The target is a muconolactone isomerase domain-containing protein from Phaeodactylibacter.

Target sequence: MIEFDLPQTFDEEFMALIPKQRYIINTMLADGRVKAYSLSMDRSKLWAIMTGTSEFEVMENIAQLPLSEYMSPNISELMFHNTSDAVMQFSLN

Starting minibinder: SPESEALEELRALIYDLIFGAPFNAGDDEDDEEFWKEYRKLVKKVAKNGSEEAIEELIELLESQQ

Computed backbone of the complex, before any changes:
Amino acid sequence: MIEFDLPQTFDEEFMALIPKQRYIINTMLADGRVKAYSLSMDRSKLWAIMTGTSEFEVMENIAQLPLSEYMSPNISELMFHNTSDAVMQFSLN
Amino acid sequence: SPESEALEELRALIYDLIFGAPFNAGDDEDDEEFWKEYRKLVKKVAKNGSEEAIEELIELLESQQ
């Protein structure tokens, strides 16, 4: 699990990266490098479940996010991540 | 202040734009007209920072909901 601290203010450079950020995060969600993410109601934090063979691989994937230098990640390795939707992802809908 | 309120609203809409991808699955950079206008308004806000420029960007972002 990664907890990102999101900036309270941002500049033109930040806003210009948003189209690419959306593309990259959606690509990671589609290919399974990101399993889930959640935004806090005050938009101060983002939590993500990411896959990886090591913390280094996870950090390399985080660094591919265009906005990575504006977000402060705190990484926690998980034993498991259970969801109500996990079985449905591997079964017929 | 009016500018502070507009900036708070903009901030919320910006984060909703970044991370609201499941709500905007059809907006995966396939909407060239939206992103063209977005980039134009971002530059306008950066150039003068006026409440008027901020409100124009807010209106664009709200049109995607």

All structures and outcomes here come from computer predictions, with nothing measured in an assay.

## Design 1: I54N

Binder residue I54 sits in helix 3 and has no lasting contact with the target. Relative to the parent (the best design so far, here the starting one), I54N is predicted to make a poorer binder.

N54 doesn't reach the target either, but the interface shifts: the binder's I14 and L17 leave target I18, while its F34 moves in. Isoleucine may help hold the binder's helices together, a job that polar asparagine does badly.

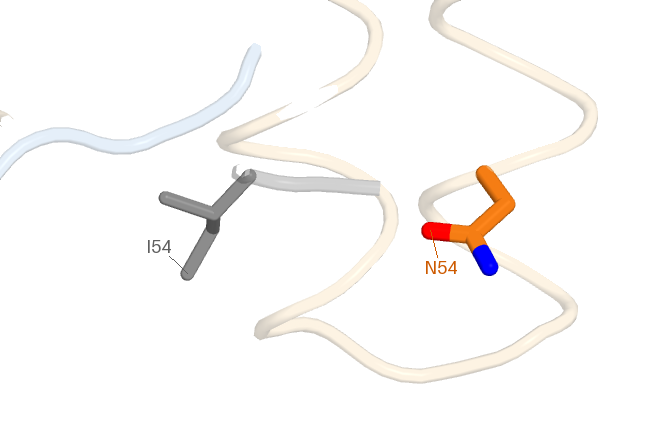
I54N, with the old binder overlaid on the new pose: the old side chain is gray, the new one orange, and target residues, blue in these close-ups, are too distant to appear. Dashes in these pictures mark polar contacts in a single prediction; some don't hold up in repeat predictions, and the text doesn't count them.

## Design 2: Y15L and E29K

Y15, in binder helix 1, lies against target L6, F10, F14 and R43 and hydrogen-bonds to the backbone of P7. E29, in helix 2, stays off the target. When you put Y15L and E29K into the binder, predicted affinity falls.

L15 keeps L6, F10 and R43 but loses F14 and the hydrogen bond, and K29 remains out of contact. Leucine probably fills this aromatic pocket less well than a ring, though the charge reversal could also contribute.

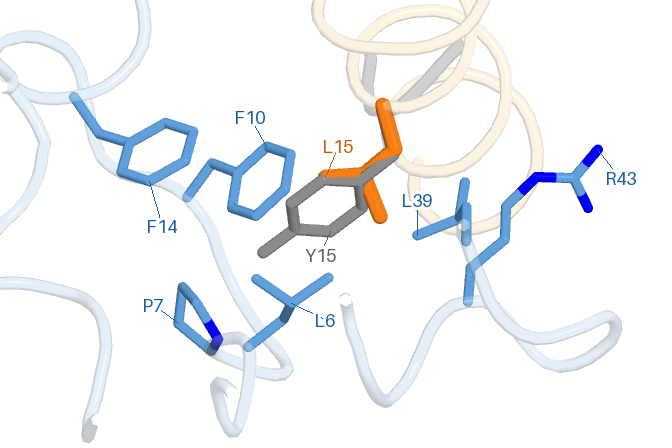
Y15L among target residues L6, P7, F10, F14, L39 and R43.

## Design 3: R11Q

The binder's R11, in helix 1, hydrogen-bonds to the backbone of target P7, Q8, D42 and R43, and rests against Q8, F10 and R43. The R11Q variant is predicted to show weaker binding than the parent.

Q11 still touches Q8 and F10, but only its hydrogen bond to Q8 survives. Glutamine is shorter and has fewer donors, so it likely cannot bridge the two target loops as arginine does.

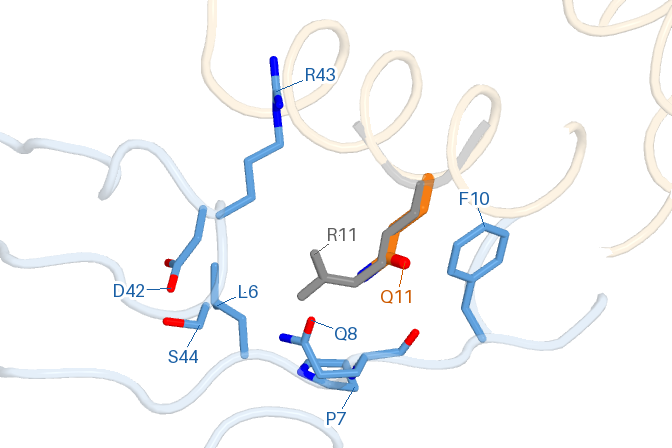
R11Q beside target residues P7, Q8, F10, D42 and R43.

## Design 4: A21S and L57N

A21, in the binder loop after helix 1, grazes target R22 and N26, while L57 in helix 3 just brushes target M15. Together, A21S and L57N are predicted to make a far poorer binder than the parent.

The complex cannot be modelled reliably, so there are no new contacts to read. Asparagine in place of a helical leucine could disturb the binder's core, but serine's share of the damage is unknown.

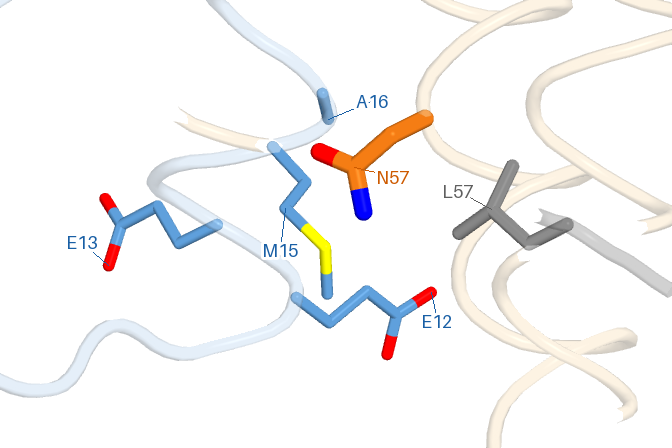
L57N, overlaid on the parent's pose, near target E12, E13, M15 and A16.

## Design 5: I18A

The binder's I18, in helix 1, contacts target F14, I18 and L67. With I18A in the binder, predicted affinity rises, and this design becomes the parent.

A18 still meets target F14 and I18 but no longer reaches L67. Around it, binder L10 picks up target F10, I14 picks up F14, and Y15 gains a hydrogen bond to the T9 backbone, while F19 lets go of target Y37. The smaller side chain plausibly lets helix 1 settle more snugly, and alanine also favors helix formation.

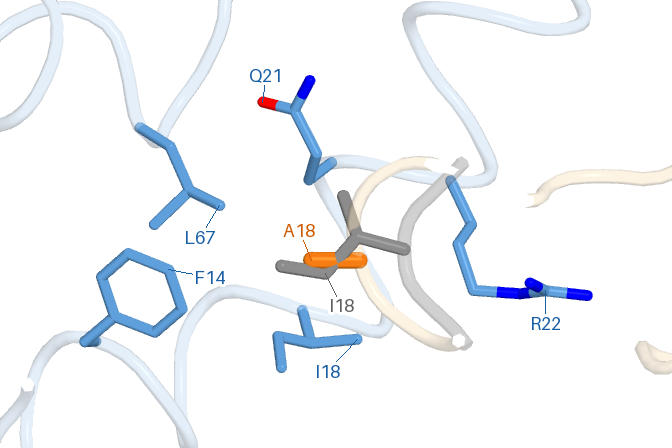
I18A facing target F14, I18, Q21, R22 and L67.

## Design 6: L57F

Binder L57 has only a glancing contact with target M15. The L57F variant is expected to bind on par with the parent, which stays in place.

F57 makes fuller contact with M15, but binder R11 loses its hydrogen bonds to the backbone of target P7, Q8 and R43. The gain and the loss may simply cancel.

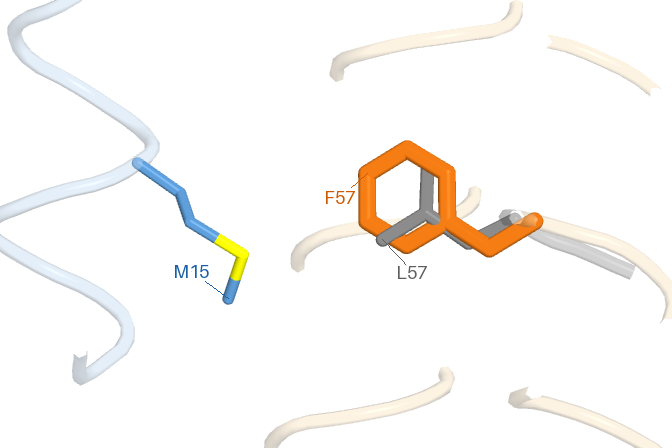
L57F next to target M15.

## Design 7: Y15F

In this parent, Y15 sits among target L6, P7, F10, F14 and R43, hydrogen-bonding to the backbone of P7 and T9. Y15F is predicted to make a better binder, and it is carried forward.

F15 keeps all that packing without the hydrogen bonds. Burying a hydroxyl means stripping off its water, and in this largely hydrophobic pocket the bonds may not repay that cost. Together with the leucine variant, this suggests that the ring is what matters.

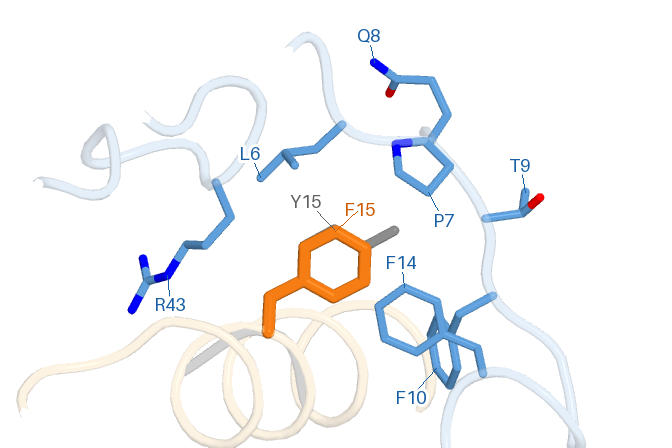
Y15F surrounded by target L6, P7, T9, F10, F14 and R43.

## Design 8: A18V

Binder A18 rests against target F14 and I18. When you introduce A18V, modelled affinity drops.

V18 touches target I18 and Q21 but loses F14, and the neighboring binder residue F19 loses F14 and L67. Valine branches close to the backbone, as the original isoleucine does, so both probably prop the helix away from its best fit.

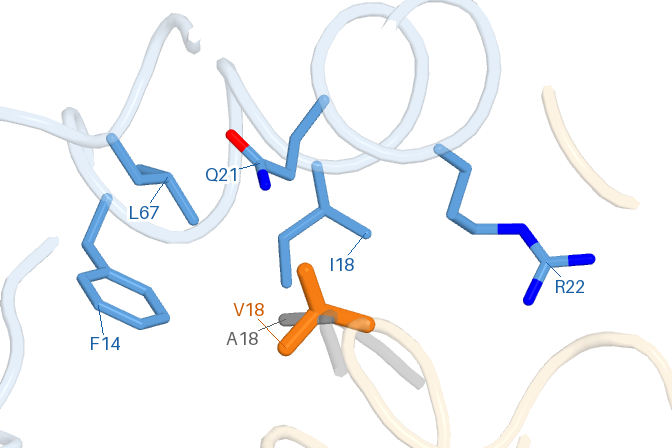
A18V with target F14, I18, Q21, R22 and L67.

## Design 9: P22I and W35Y

P22, in the binder's loop, skims target N26, L29 and Y37. W35, in helix 2, covers target I18, P19 and R22. The variant with P22I and W35Y is expected to bind much more weakly than the parent.

No dependable pose emerges. Tyrosine offers less surface than tryptophan, and removing proline could loosen the loop, but this pair doesn't separate the two effects.

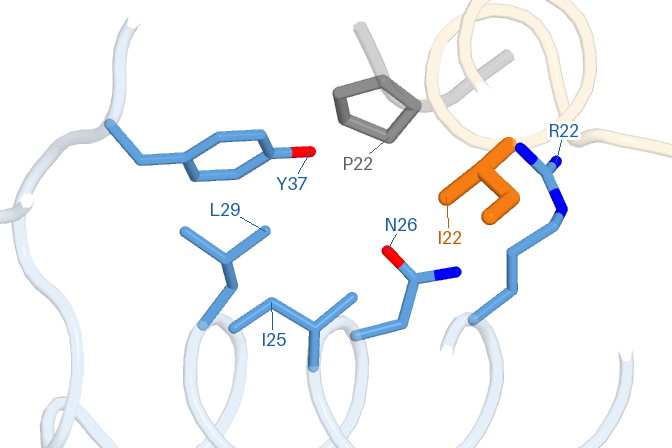
P22I, overlaid on the parent's pose, near target R22, I25, N26, L29 and Y37.

## Design 10: Y38F

Y38, in binder helix 2, lies against target M15 and hydrogen-bonds to its backbone. Compared with the parent, Y38F gives a poorer binder in the prediction.

F38 keeps the packing and loses only the hydrogen bond, so this hydroxyl appears to earn its place. The same substitution helps at position 15, which shows why each tyrosine needs judging in its own surroundings.

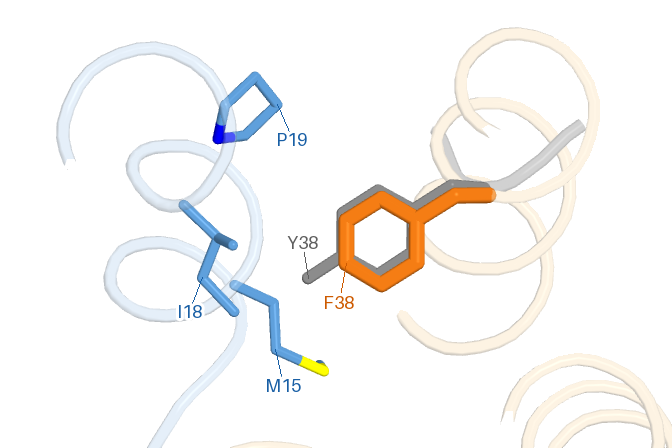
Y38F alongside target M15, I18 and P19.

## Design 11: P22T

Binder P22 lightly touches target N26, L29 and Y37. When you put in P22T alone, predicted affinity holds, and the parent is kept.

T22 merely grazes target R22, so this position seems to add little to the interface. Proline is evidently dispensable, which casts suspicion on W35Y in design 9, although isoleucine may behave differently from threonine.

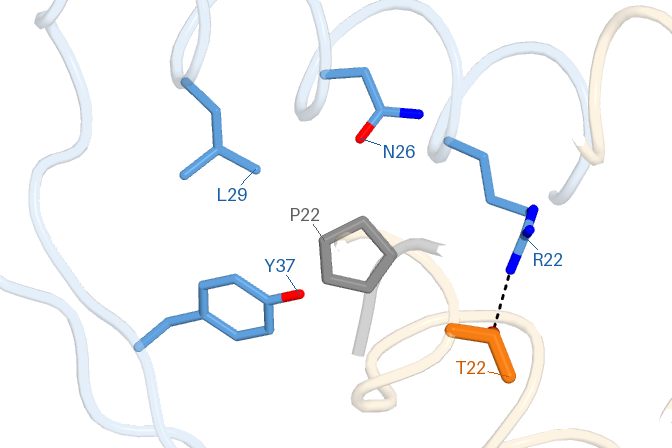
P22T near target R22, N26, L29 and Y37.

## Design 12: G20S

G20, in the same binder loop, is just within reach of target Y37. The G20S variant should bind about as well as the parent, according to the prediction, and is not carried forward.

S20 makes no persistent contact. The loop apparently has room for a small side chain, and glycine's faint contact seems no real loss.

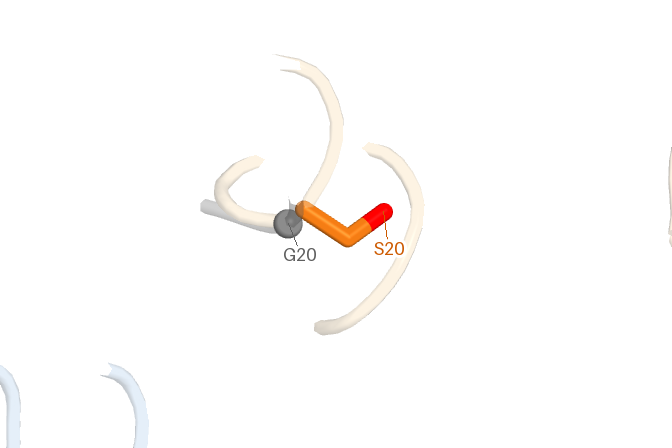
G20S, with no target residue near enough to show.

## Design 13: R11I

Binder R11 still hydrogen-bonds to the backbone of target P7, Q8, D42 and R43, and leans on Q8 and F10. R11I is predicted to make a poorer binder than the parent.

I11 retains only F10. Its side chain cannot donate hydrogen bonds, and a new one from the backbone of binder A12 to target R43 apparently doesn't compensate.

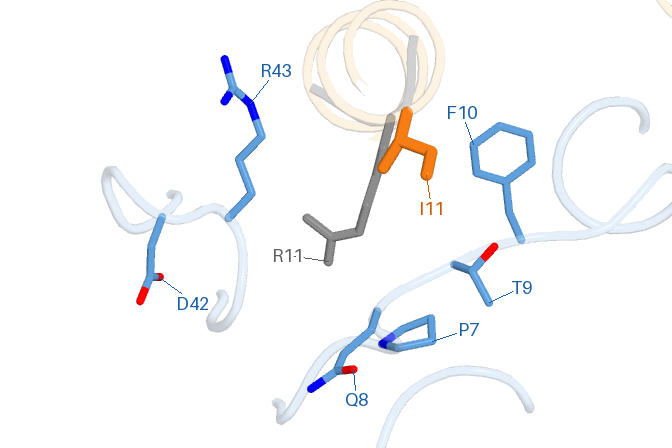
R11I with target P7, Q8, T9, F10, D42 and R43.

## Design 14: R11L

This substitution replaces the same arginine, which spans the target loops carrying Q8 and R43. With R11L in the binder, computed affinity falls.

L11 likewise touches only F10. Leucine suits a helix better than isoleucine, so the failing shared with glutamine and isoleucine is probably the loss of arginine's reach and hydrogen bonding.

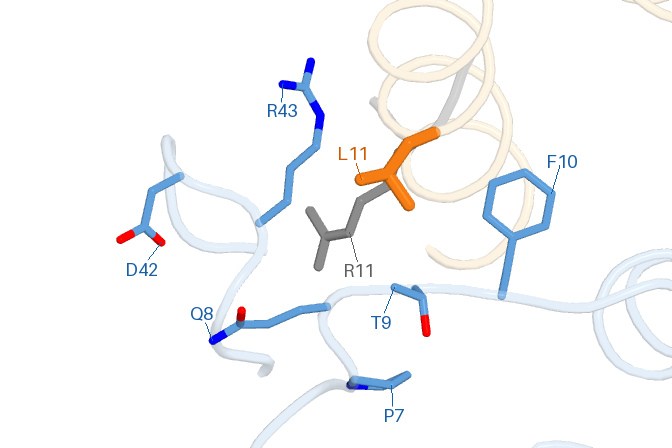
R11L with target P7, Q8, T9, F10, D42 and R43.

## Design 15: A18P

A18 is the point where binder helix 1 meets target F14 and I18. The A18P variant is expected to show far weaker binding than the parent.

The prediction finds no convincing placement for the binder. Proline is compact, but it lacks the backbone NH that a helix needs and likely distorts this stretch right beside binder L17 and F19.

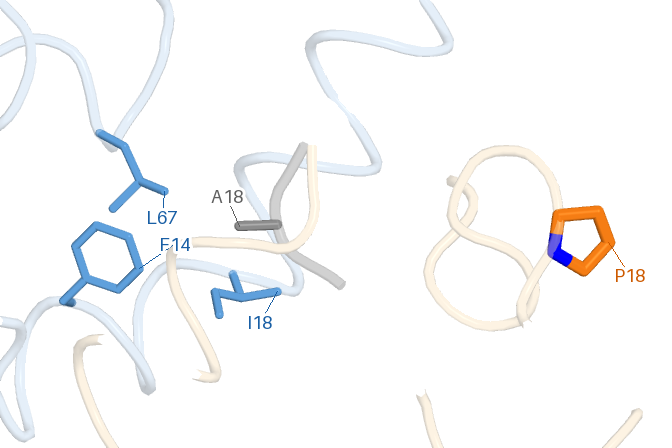
A18P, overlaid on the parent's pose, against target F14, I18 and L67.

## Design 16: Y38R and A46F

Both positions are in binder helix 2, where Y38 packs and hydrogen-bonds with target M15, and A46 touches target E12. Relative to the parent, Y38R with A46F is predicted to make a much poorer binder.

R38 falls out of contact, and F46 meets target F10 and M15 in place of E12. Binder L17 loses target I18 and R22, and W35 also loses R22. Removing the tyrosine probably hurts, and the bulky phenylalanine may displace the helix, but neither substitution is tested alone.

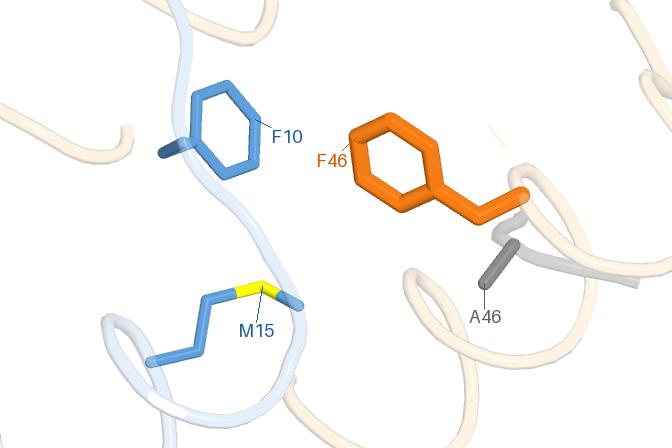
A46F by target F10 and M15, with the old binder overlaid on the new pose.

## Design 17: Q64R and Q65I

Q64 and Q65 form the binder's C-terminal tip, and neither engages the target. When you put in Q64R and Q65I, predicted affinity rises, and the pair is kept.

Neither new residue engages the target. The backbone of binder A21 gains a hydrogen bond to target R22, while R11 loses its bond to D42. These contacts don't explain the improvement, and neither substitution can be credited alone.

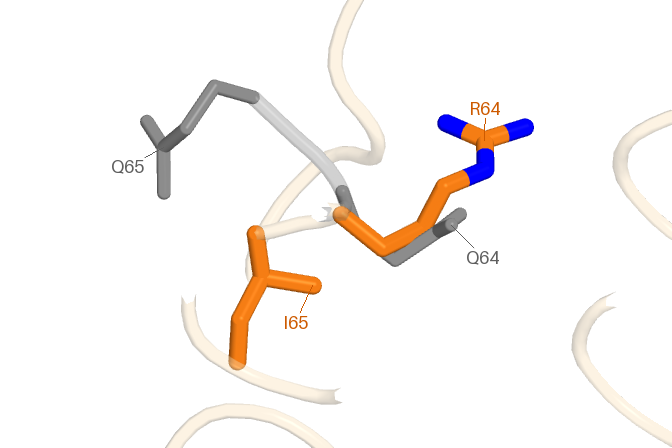
Q64R and Q65I, with no target residue close enough to show.

## What this target wants

The best design overall is design 17, carrying Y15F, I18A, Q64R and Q65I. It has a confidently modelled interface and is predicted to bind far better than the starting binder.

Final sequence: SPESEALEELRALIFDLAFGAPFNAGDDEDDEEFWKEYRKLVKKVAKNGSEEAIEELIELLESRI

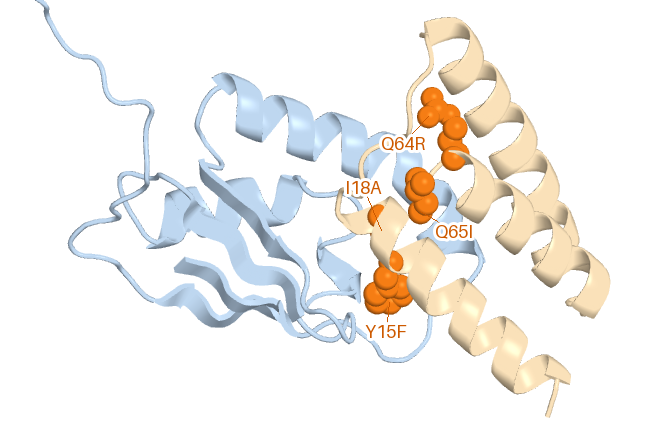
The final complex, with the target in pale blue, the binder in pale orange and side chains that differ from the start as orange spheres.

The predictions favor a binder whose first helix covers the hydrophobic patch formed by target L6, F10, F14, M15 and I18. On that helix, they prefer phenylalanine at 15, alanine at 18, and arginine at 11 to hydrogen-bond with the target's loop backbone. Binder I14 and L17 add hydrophobic contact, F19 reaches target L39, L46, L67 and M71, and D16 forms a salt bridge with target R43, though none of these is varied.

On helix 2, the predictions favor tyrosine at 38, with its hydroxyl bonded to the backbone of target M15. W35, over target I18, P19 and R22, and the small A46 also look worth keeping, on the weaker evidence of paired substitutions. Binder positions 20 and 22 tolerate serine and threonine, respectively.

They disfavor shorter or nonpolar replacements for binder R11, branched residues or proline at 18, and asparagine in place of helix 3's hydrophobic residues, most clearly at 54, even though that position lies away from the target.